# A minibinder for a flavodoxin-like domain

The target is a flavodoxin-like domain-containing protein from Euryarchaeota.

Target sequence: MKTIIIYKSYHHMNTEKVARAMAETMNATLVRVEDVKPGELEGYELVGFGSGIYGGKTHRDILKLVDEIDPMDKKVFIFSTSGIHGENYHDLLIEKLKFKGAEIMGEFNCPGEVRPLGLNLDLKGPLGWFMGKNKGHPNEMDLNNARIFAESIIKS

Starting binder sequence: QNYPEGNFTREELQAELQASAEKSKARIDEAYETYSDEEELEAAIHEIFREFSDYVEYMQMEYLENQ

Folding the sequences together gives this model.
């Protein structure tokens, strides 16, 4: 199944690590959302979309790309990294993809390290623990889980 | 939480995140006083962490995108 993975990643490259592990497993083309060209999706049967979570949802550049693409008859999957587990992170992106006619094959989320841009925050008690708990994530177990997920998508 | 848009300085980002951290700490303290049931307390704490994490990540994104 010819696959492209489109992602947005920043600081620490949390989502990029996951995207690369999936792309390697799926033999997929890997592209940053800002580098997607008009018509680039036409040759692909399976499209992955991934980012960190911002304000409880997928990055706005991914959402905007989906708004701008033509209706498609393609299979899609969604992935993210986040500082904490949450439900419904992908709901808006899924809604937009379904509106475009895409078939949702699955969703994946794993921990990613949360670090405030070198800022001097005075974090006390539980917040100090919370901000440090994901150090080193995505780790090798997370990346293996992403590979297992990617294999399940190809086999479905 | 409100998700501010537009440019802000690094100092404004720090002040805003620090204020959000202090507010979240106060909410955690209140949750320990409010809930005696372990499951209800854990759910309340998880939600406070989630809202804080979502806000931190959004504010950092907005800061980076407007530089």
């Amino acid at each position: 199944m010819k696959t492209i993975i489109i992602y947005k990643s920043y600081h620490h490259m949390n989502t990029e690590k996951v995207a690369r592990a999936m792309a390697e497993t799926m033999n997929a083309t890997l592209v940053r959302v800002e580098d997607v060209k008009p018509g680039e999706l036409e040759g692909y049967e399976l499209v992955g979309f991934g980012s960190g979570i911002y304000g409880g949802k997928t990055h706005r550049d991914i959402l905007k790309l989906v708004d701008e693409i033509d209706p498609m008859d393609k299979k899609v999957f969604i992935f993210s990294t986040s500082g904490i587990h949450g439900e419904n992170y992908h709901d808006l992106l899924i809604e937009k993809l379904k509106f475009k006619g895409a078939e949702i094959m699955g969703e994946f989320n794993c921990p990613g390290e949360v670090r405030p841009l070198g800022l001097n925050l005075d974090l006390k008690g539980p917040l100090g623990w919370f901000m440090g708990k994901n150090k080193g994530h995505p780790n090798e177990m997370d990346l293996n889980n992403a590979r297992i997920f990617a294999e399940s998508i190809i086999k479905s | 939480q409100n998700y501010p848009e537009g440019n802000f300085t690094r100092e404004e980002l720090q002040a805003e995140l620090q204020a959000s951290a202090e507010k979240s700490k106060a909410r955690i303290d209140e949750a320990y006083e409010t809930y005696s049931d372990e499951e209800e307390l854990e759910a309340a704490i998880h939600e406070i962490f989630r809202e804080f994490s979502d806000y931190v990540e959004y504010m950092q994104m907005e800061y980076l995108e407007n530089q």

All structures and effects described here are computational predictions about the binding interface, not measurements.

## 1. S53Y

Q: Should the binder's S53Y variant be considered a downgrade from the starting design, our first reference?

A: No, it is a predicted upgrade. S53, on the binder's second helix, touches only target F130. Tyrosine keeps that contact, reaches target S82, G83, I84 and V114, and hydrogen-bonds to the G83 backbone. Its ring probably fills space that serine leaves empty, while its hydroxyl suits the exposed loop backbone. This candidate becomes the reference.

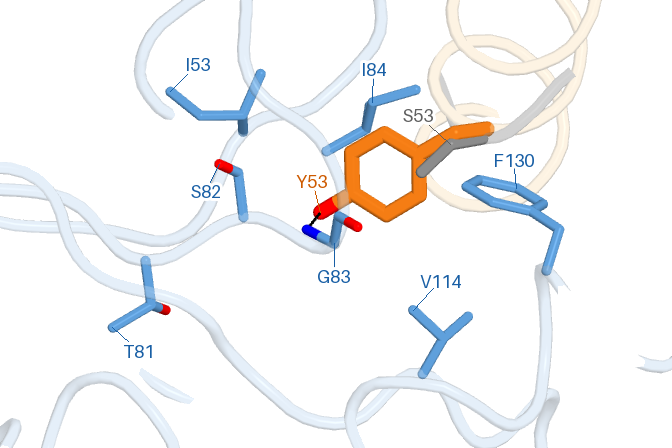
S53Y near target G83, I84, V114 and F130, with the old side chain in gray, the new one in orange and target residues in blue. Dashes in these pictures mark polar contacts in a single prediction; the description keeps to bonds found in a majority of the models.

## 2. F49L

Q: Is F49L expected to be affinity-enhancing or affinity-reducing?

A: It is expected to be neither. F49, on the second helix, lies against a hydrophobic patch formed by target P126, L127, W129 and F130. The smaller leucine retains only F130, and binder I28 loses target L127. The contacts do not explain why this costs so little. The reference keeps F49.

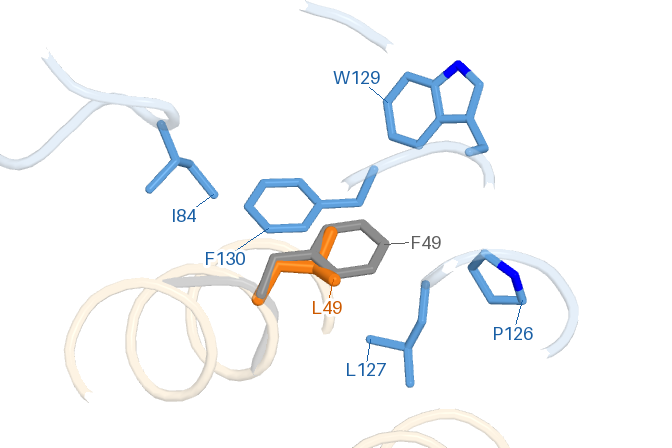
F49L beside target P126, L127, W129 and F130.

## 3. E57K and Q60R

Q: What would you expect E57K and Q60R together to do to binding strength?

A: They would probably weaken it greatly. Both sit on the second helix. K57 stays against target Y54 and adds a hydrogen bond to the target's I53 backbone. R60 on the binder loses target P116 and shifts its backbone hydrogen bond from target L117 to R115. Elsewhere, binder Y3, H46 and F49 each lose an interaction. The added positive charge may suit this surface poorly, but neither substitution can be blamed individually, and neither is kept.

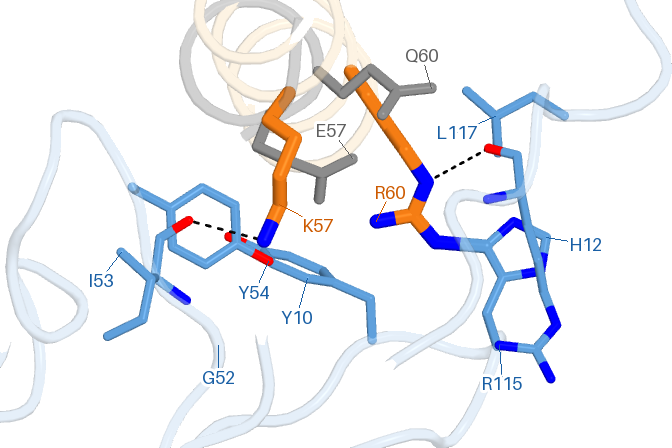
E57K and Q60R with target I53, Y54, R115 and L117.

## 4. F49I and E65Q

Q: Does combining F49I with E65Q improve binding to the target?

A: No, the prediction is a large regression. I49 holds target P126 and F130 but releases L127 and W129, and nearby binder F52 loses target F130 and M131. At the end of the second helix, Q65 still hydrogen-bonds to target Y10 and gains a bond to target D61, but gives up glutamate's salt bridge with target K8. Thinner packing, the lost charge or both could be responsible. The reference stands.

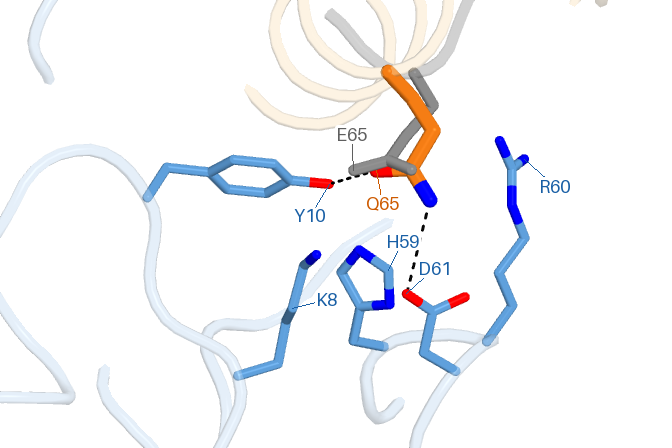
E65Q near target K8, Y10 and D61.

## 5. L13P

Q: Could you say whether L13P is a favourable change for binding?

A: No, it is predicted to be very unfavourable. L13, on the first helix, rests against target L119. With proline, the binder cannot be placed reliably on the target, so its new contacts are unknown. Proline lacks the backbone NH that helical hydrogen bonding needs, and it plausibly distorts this helix. L13 stays.

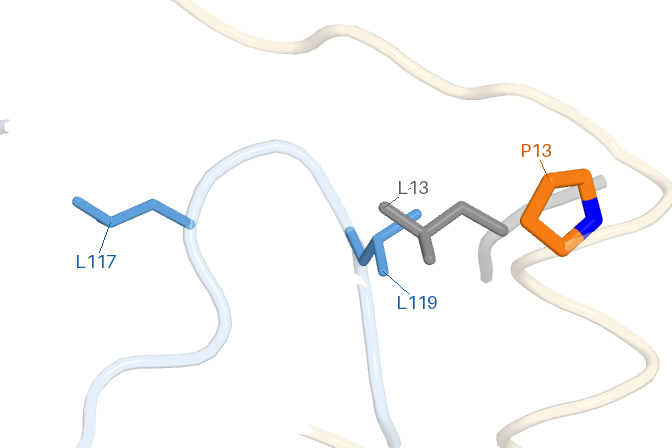
L13P with target L117 and L119.

## 6. E57M

Q: Is E57M expected to increase the binder's affinity?

A: Yes, an increase is expected. Glutamate and methionine both lie against target Y54, and binder Q60 actually loses its hydrogen bond to the target's L117 backbone, so the contacts alone do not explain the gain. A reasonable inference is that an uncharged, flexible side chain suits the aromatic ring and avoids the cost of partly burying a charge. The new reference carries S53Y and E57M.

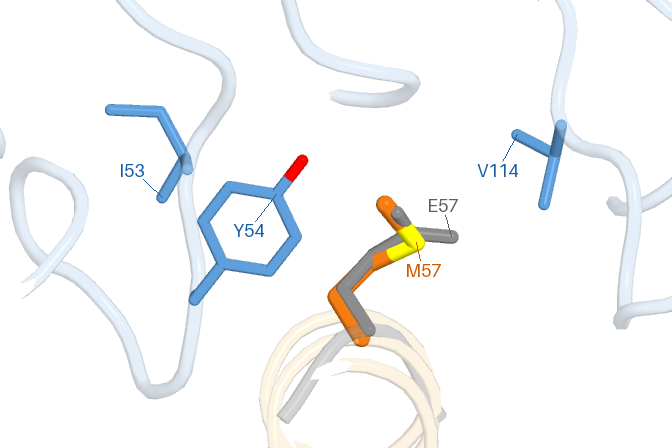
E57M beside target I53, Y54 and V114.

## 7. D54N

Q: Should D54N be considered a downgrade from the reference?

A: No, it is essentially a lateral move in the prediction. Either residue at this second-helix position sits against target G55 and G56 and hydrogen-bonds to G55. That bond joins backbone to backbone, which may be why removing the side chain's charge matters little. D54 is retained.

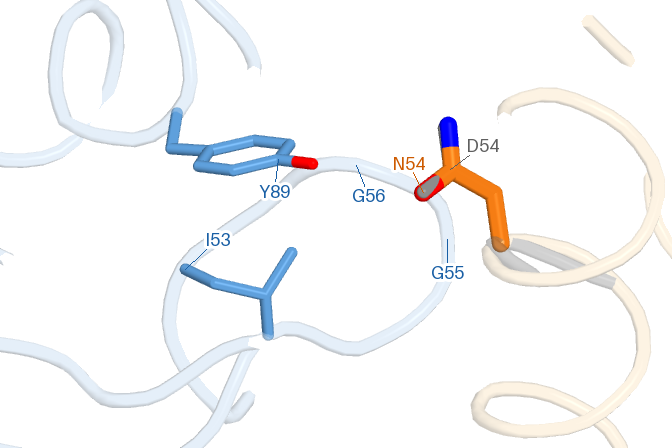
D54N next to target G55 and G56.

## 8. Q14K and Y53D

Q: Is the pairing of Q14K and Y53D expected to enhance or reduce affinity?

A: It is expected to reduce it. On the first helix, K14 preserves the hydrogen bond to the target's N120 backbone while its packing moves from N120 to L119. D53 still touches target G83, I84 and F130, but loses S82, V114 and the bond to G83. Binder D54 and Q60 gain hydrogen bonds, apparently without compensating. Putting a short, charged group among hydrophobic neighbours at 53 is a plausible cause, though the pairing leaves that unproven. Both substitutions are dropped.

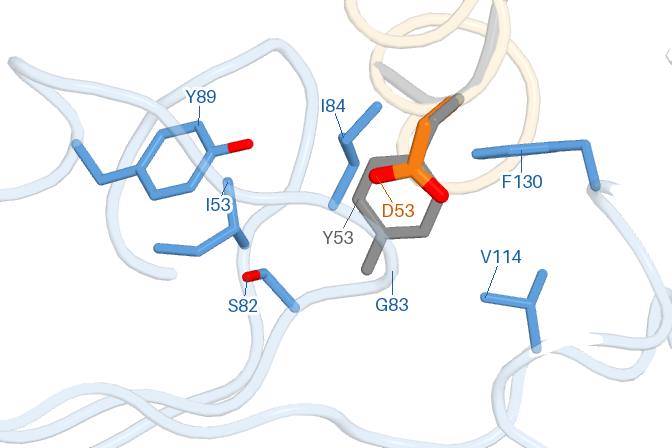
Y53D among target S82, G83, I84, V114 and F130.

## 9. R50K and V56L

Q: What would you expect R50K with V56L to do to binding, if anything?

A: They would probably strengthen it. Both are on the second helix. K50 keeps arginine's contact with target I84 and adds target Y89. V56 only grazes target M131, whereas the longer leucine settles against it. Binder Q60 also recovers its hydrogen bond to the target's L117 backbone. Fuller nonpolar packing may explain the gain, though the credit cannot be divided. Both join S53Y and E57M in the reference.

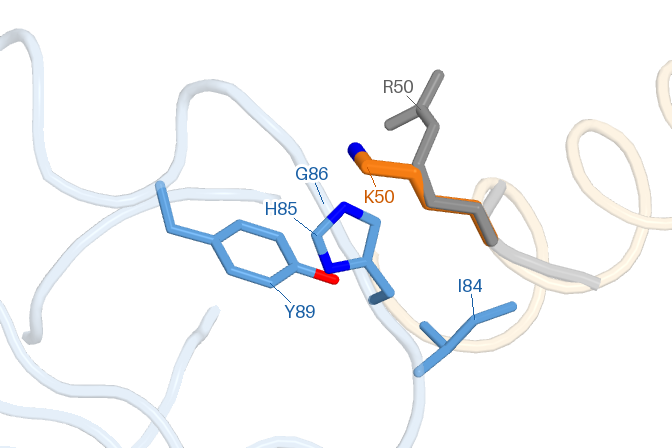
R50K near target I84 and Y89.

## 10. S24D and F49M

Q: Does the candidate with S24D and F49M represent an improvement?

A: No, predicted binding is neither better nor worse. S24, on the first helix, contacts target L127, which aspartate hardly reaches. M49 keeps target P126 and F130 but loses L127 and W129, and binder F52 loses target F130. This patch again seems to tolerate lighter coverage. The reference is unchanged.

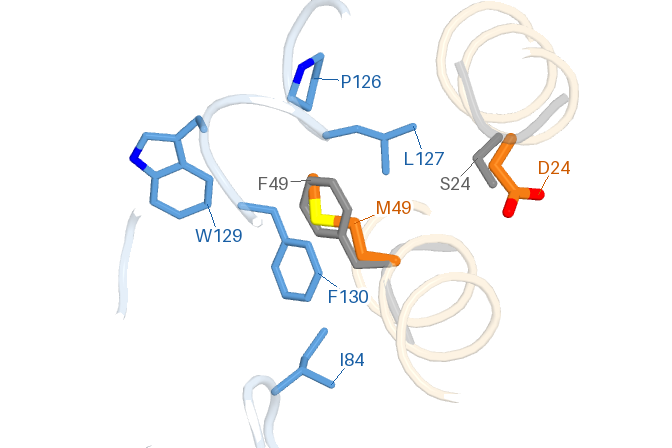
S24D and F49M near target P126, L127, W129 and F130.

## 11. F49L

Q: On the present reference, is F49L favourable for binding?

A: It is predicted to be neutral, neither favourable nor harmful. As before, leucine keeps only target F130, and binder I28 loses target L127. This time binder K25 picks up target P126. The repeated result suggests that position 49 does not require an aromatic ring. With nothing gained, F49 remains.

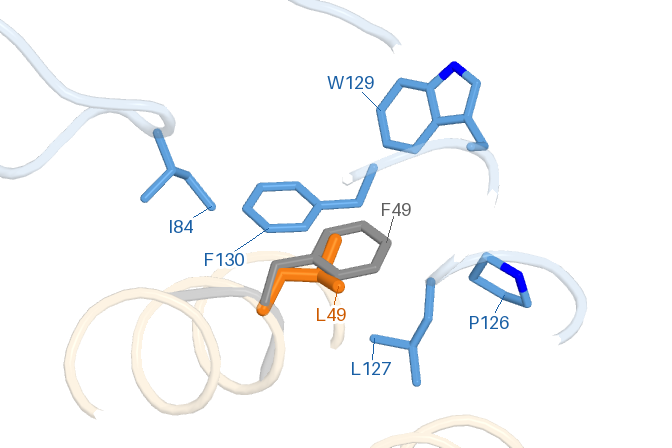
F49L with target I84, P126, L127, W129 and F130.

## 12. Y58W

Q: Is Y58W expected to raise affinity for the target?

A: No, no change is expected. Y58, on the second helix, just brushes target Y54 and G55. The larger tryptophan makes fuller contact with G55, but a glycine at the interface's edge probably offers too little surface to reward it. Y58 stays.

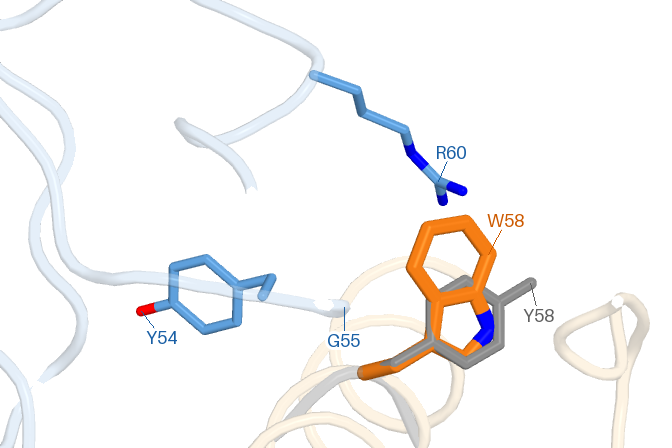
Y58W beside target Y54 and G55.

## 13. Q14H

Q: Would Q14H be a step down from the reference?

A: No, it is modelled as a sideways move. Like lysine earlier, histidine keeps the hydrogen bond to the target's N120 backbone and packs against L119 instead of N120. Several side chains can evidently supply this bond in the models, which adds some weight to suspecting Y53D in candidate 8. Q14 is retained.

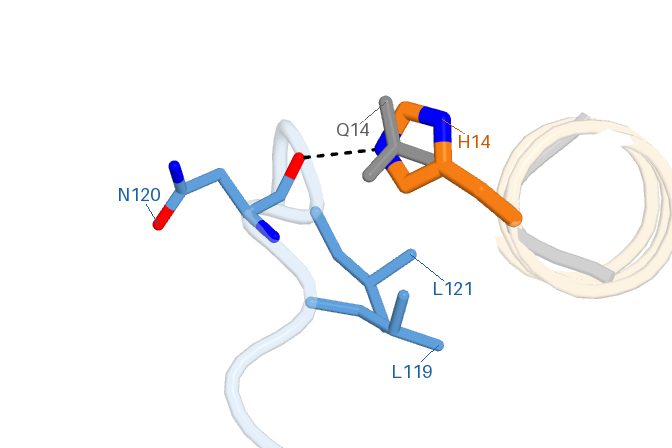
Q14H along target L119, N120 and L121.

## 14. F49I

Q: Is F49I alone expected to enhance or reduce affinity?

A: It is expected to do neither. Isoleucine contacts target P126, L127 and F130 and trades W129 for I84, while binder F52 loses target F130. This tolerance points to E65Q, or the combination, as the problem in candidate 4, although the reference has changed since then. F49 stays.

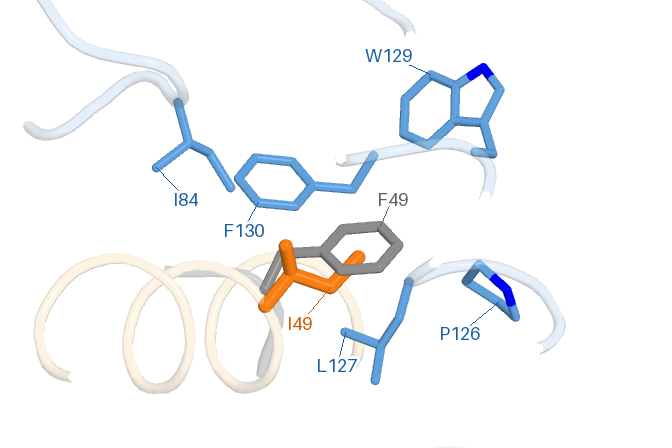
F49I among target I84, P126, L127, W129 and F130.

## 15. K25R and L64M

Q: What would you expect K25R and L64M to do to binding strength?

A: Probably nothing. On the first helix, R25 exchanges packing against target K124 for a salt bridge with target D122. On the second, M64 touches target Y10 and L117 just as leucine does, and binder E65 gains target H59. A surface salt bridge competes with water, which may explain the lack of benefit. Neither substitution is carried forward.

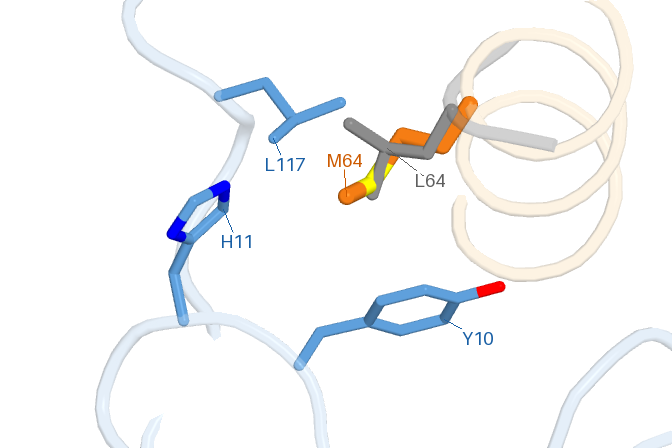
L64M beside target Y10 and L117.

## 16. D54M and M61V

Q: Do D54M and M61V together improve binding?

A: No, a large regression is predicted. M54 still touches target G55 and G56, but the backbone hydrogen bond to G55 disappears. Further along the second helix, V61 keeps target Y54 and H59 and exchanges target R60 for Y10. Binder H46, K50 and F52 also lose packing. Such scattered losses suggest that the helix sits differently, though either substitution could be the cause. The reference stands.

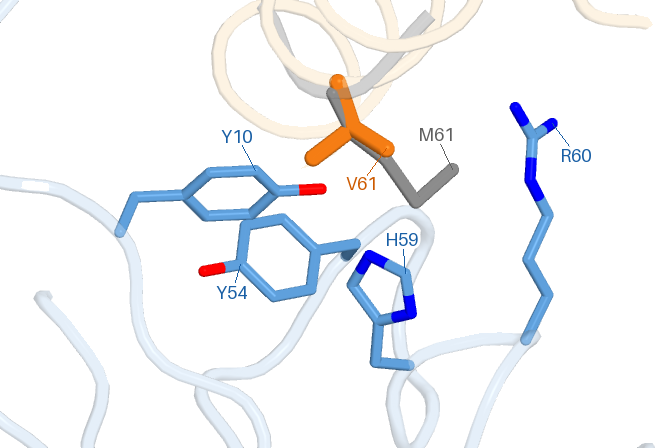
M61V near target Y10, Y54, H59 and R60.

## 17. E65D

Q: Could you say whether E65D favours binding?

A: The prediction is neutral. The shorter aspartate keeps the hydrogen bond to target Y10 but no longer packs against it, and its salt bridge moves from target K8 to target R60. Both acids lie near the like-charged target D61. Binder Q60 loses its bond to target L117. Read alongside E65Q, this hints that having a salt bridge matters more than its partner. E65 stays.

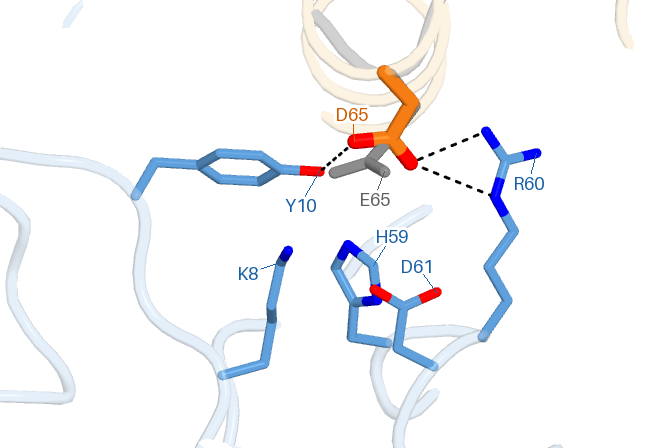
E65D among target K8, Y10, R60 and D61.

## What the predictions favour

The best design is candidate 9, carrying R50K, S53Y, V56L and E57M. It is predicted to bind far better than the starting design, with a confidently modelled interface.

Final binder sequence: QNYPEGNFTREELQAELQASAEKSKARIDEAYETYSDEEELEAAIHEIFKEFYDYLMYMQMEYLENQ

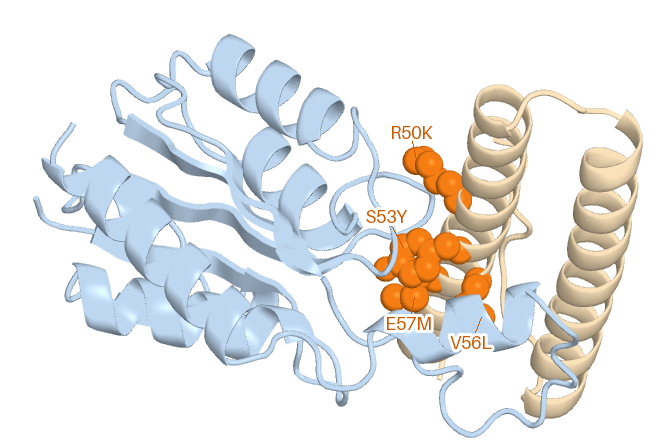
The final complex, with the target in pale blue, the binder in pale orange and side chains that differ from the start as orange spheres.

The predictions favour fuller, largely nonpolar packing along the binder's second helix. The clearest preferences are tyrosine at 53, reaching target I84, V114 and F130 while bonding to G83, and methionine at 57 against target Y54. K50 against target I84 and Y89 and L56 against target M131 are favoured as a pair.

Around this core, binder F49 and F52 cover the target's hydrophobic helix around L127 and F130. Position 49 also accepts leucine, isoleucine or methionine. Aspartate or asparagine at 54 preserves the backbone bond to target G55, and either acid at 65 finds a positive partner. On the first helix, L13 and L17 meet target L119 and L121, while glutamine or histidine at 14 bonds to target N120.

The predictions argue against proline at 13. Less certainly, because these changes come only in pairs, they also caution against aspartate at 53, positive charges at 57 and 60, removing the charge at 65, and combining D54M with M61V. Extra contacts alone, such as a larger ring at 58, do not ensure a predicted gain.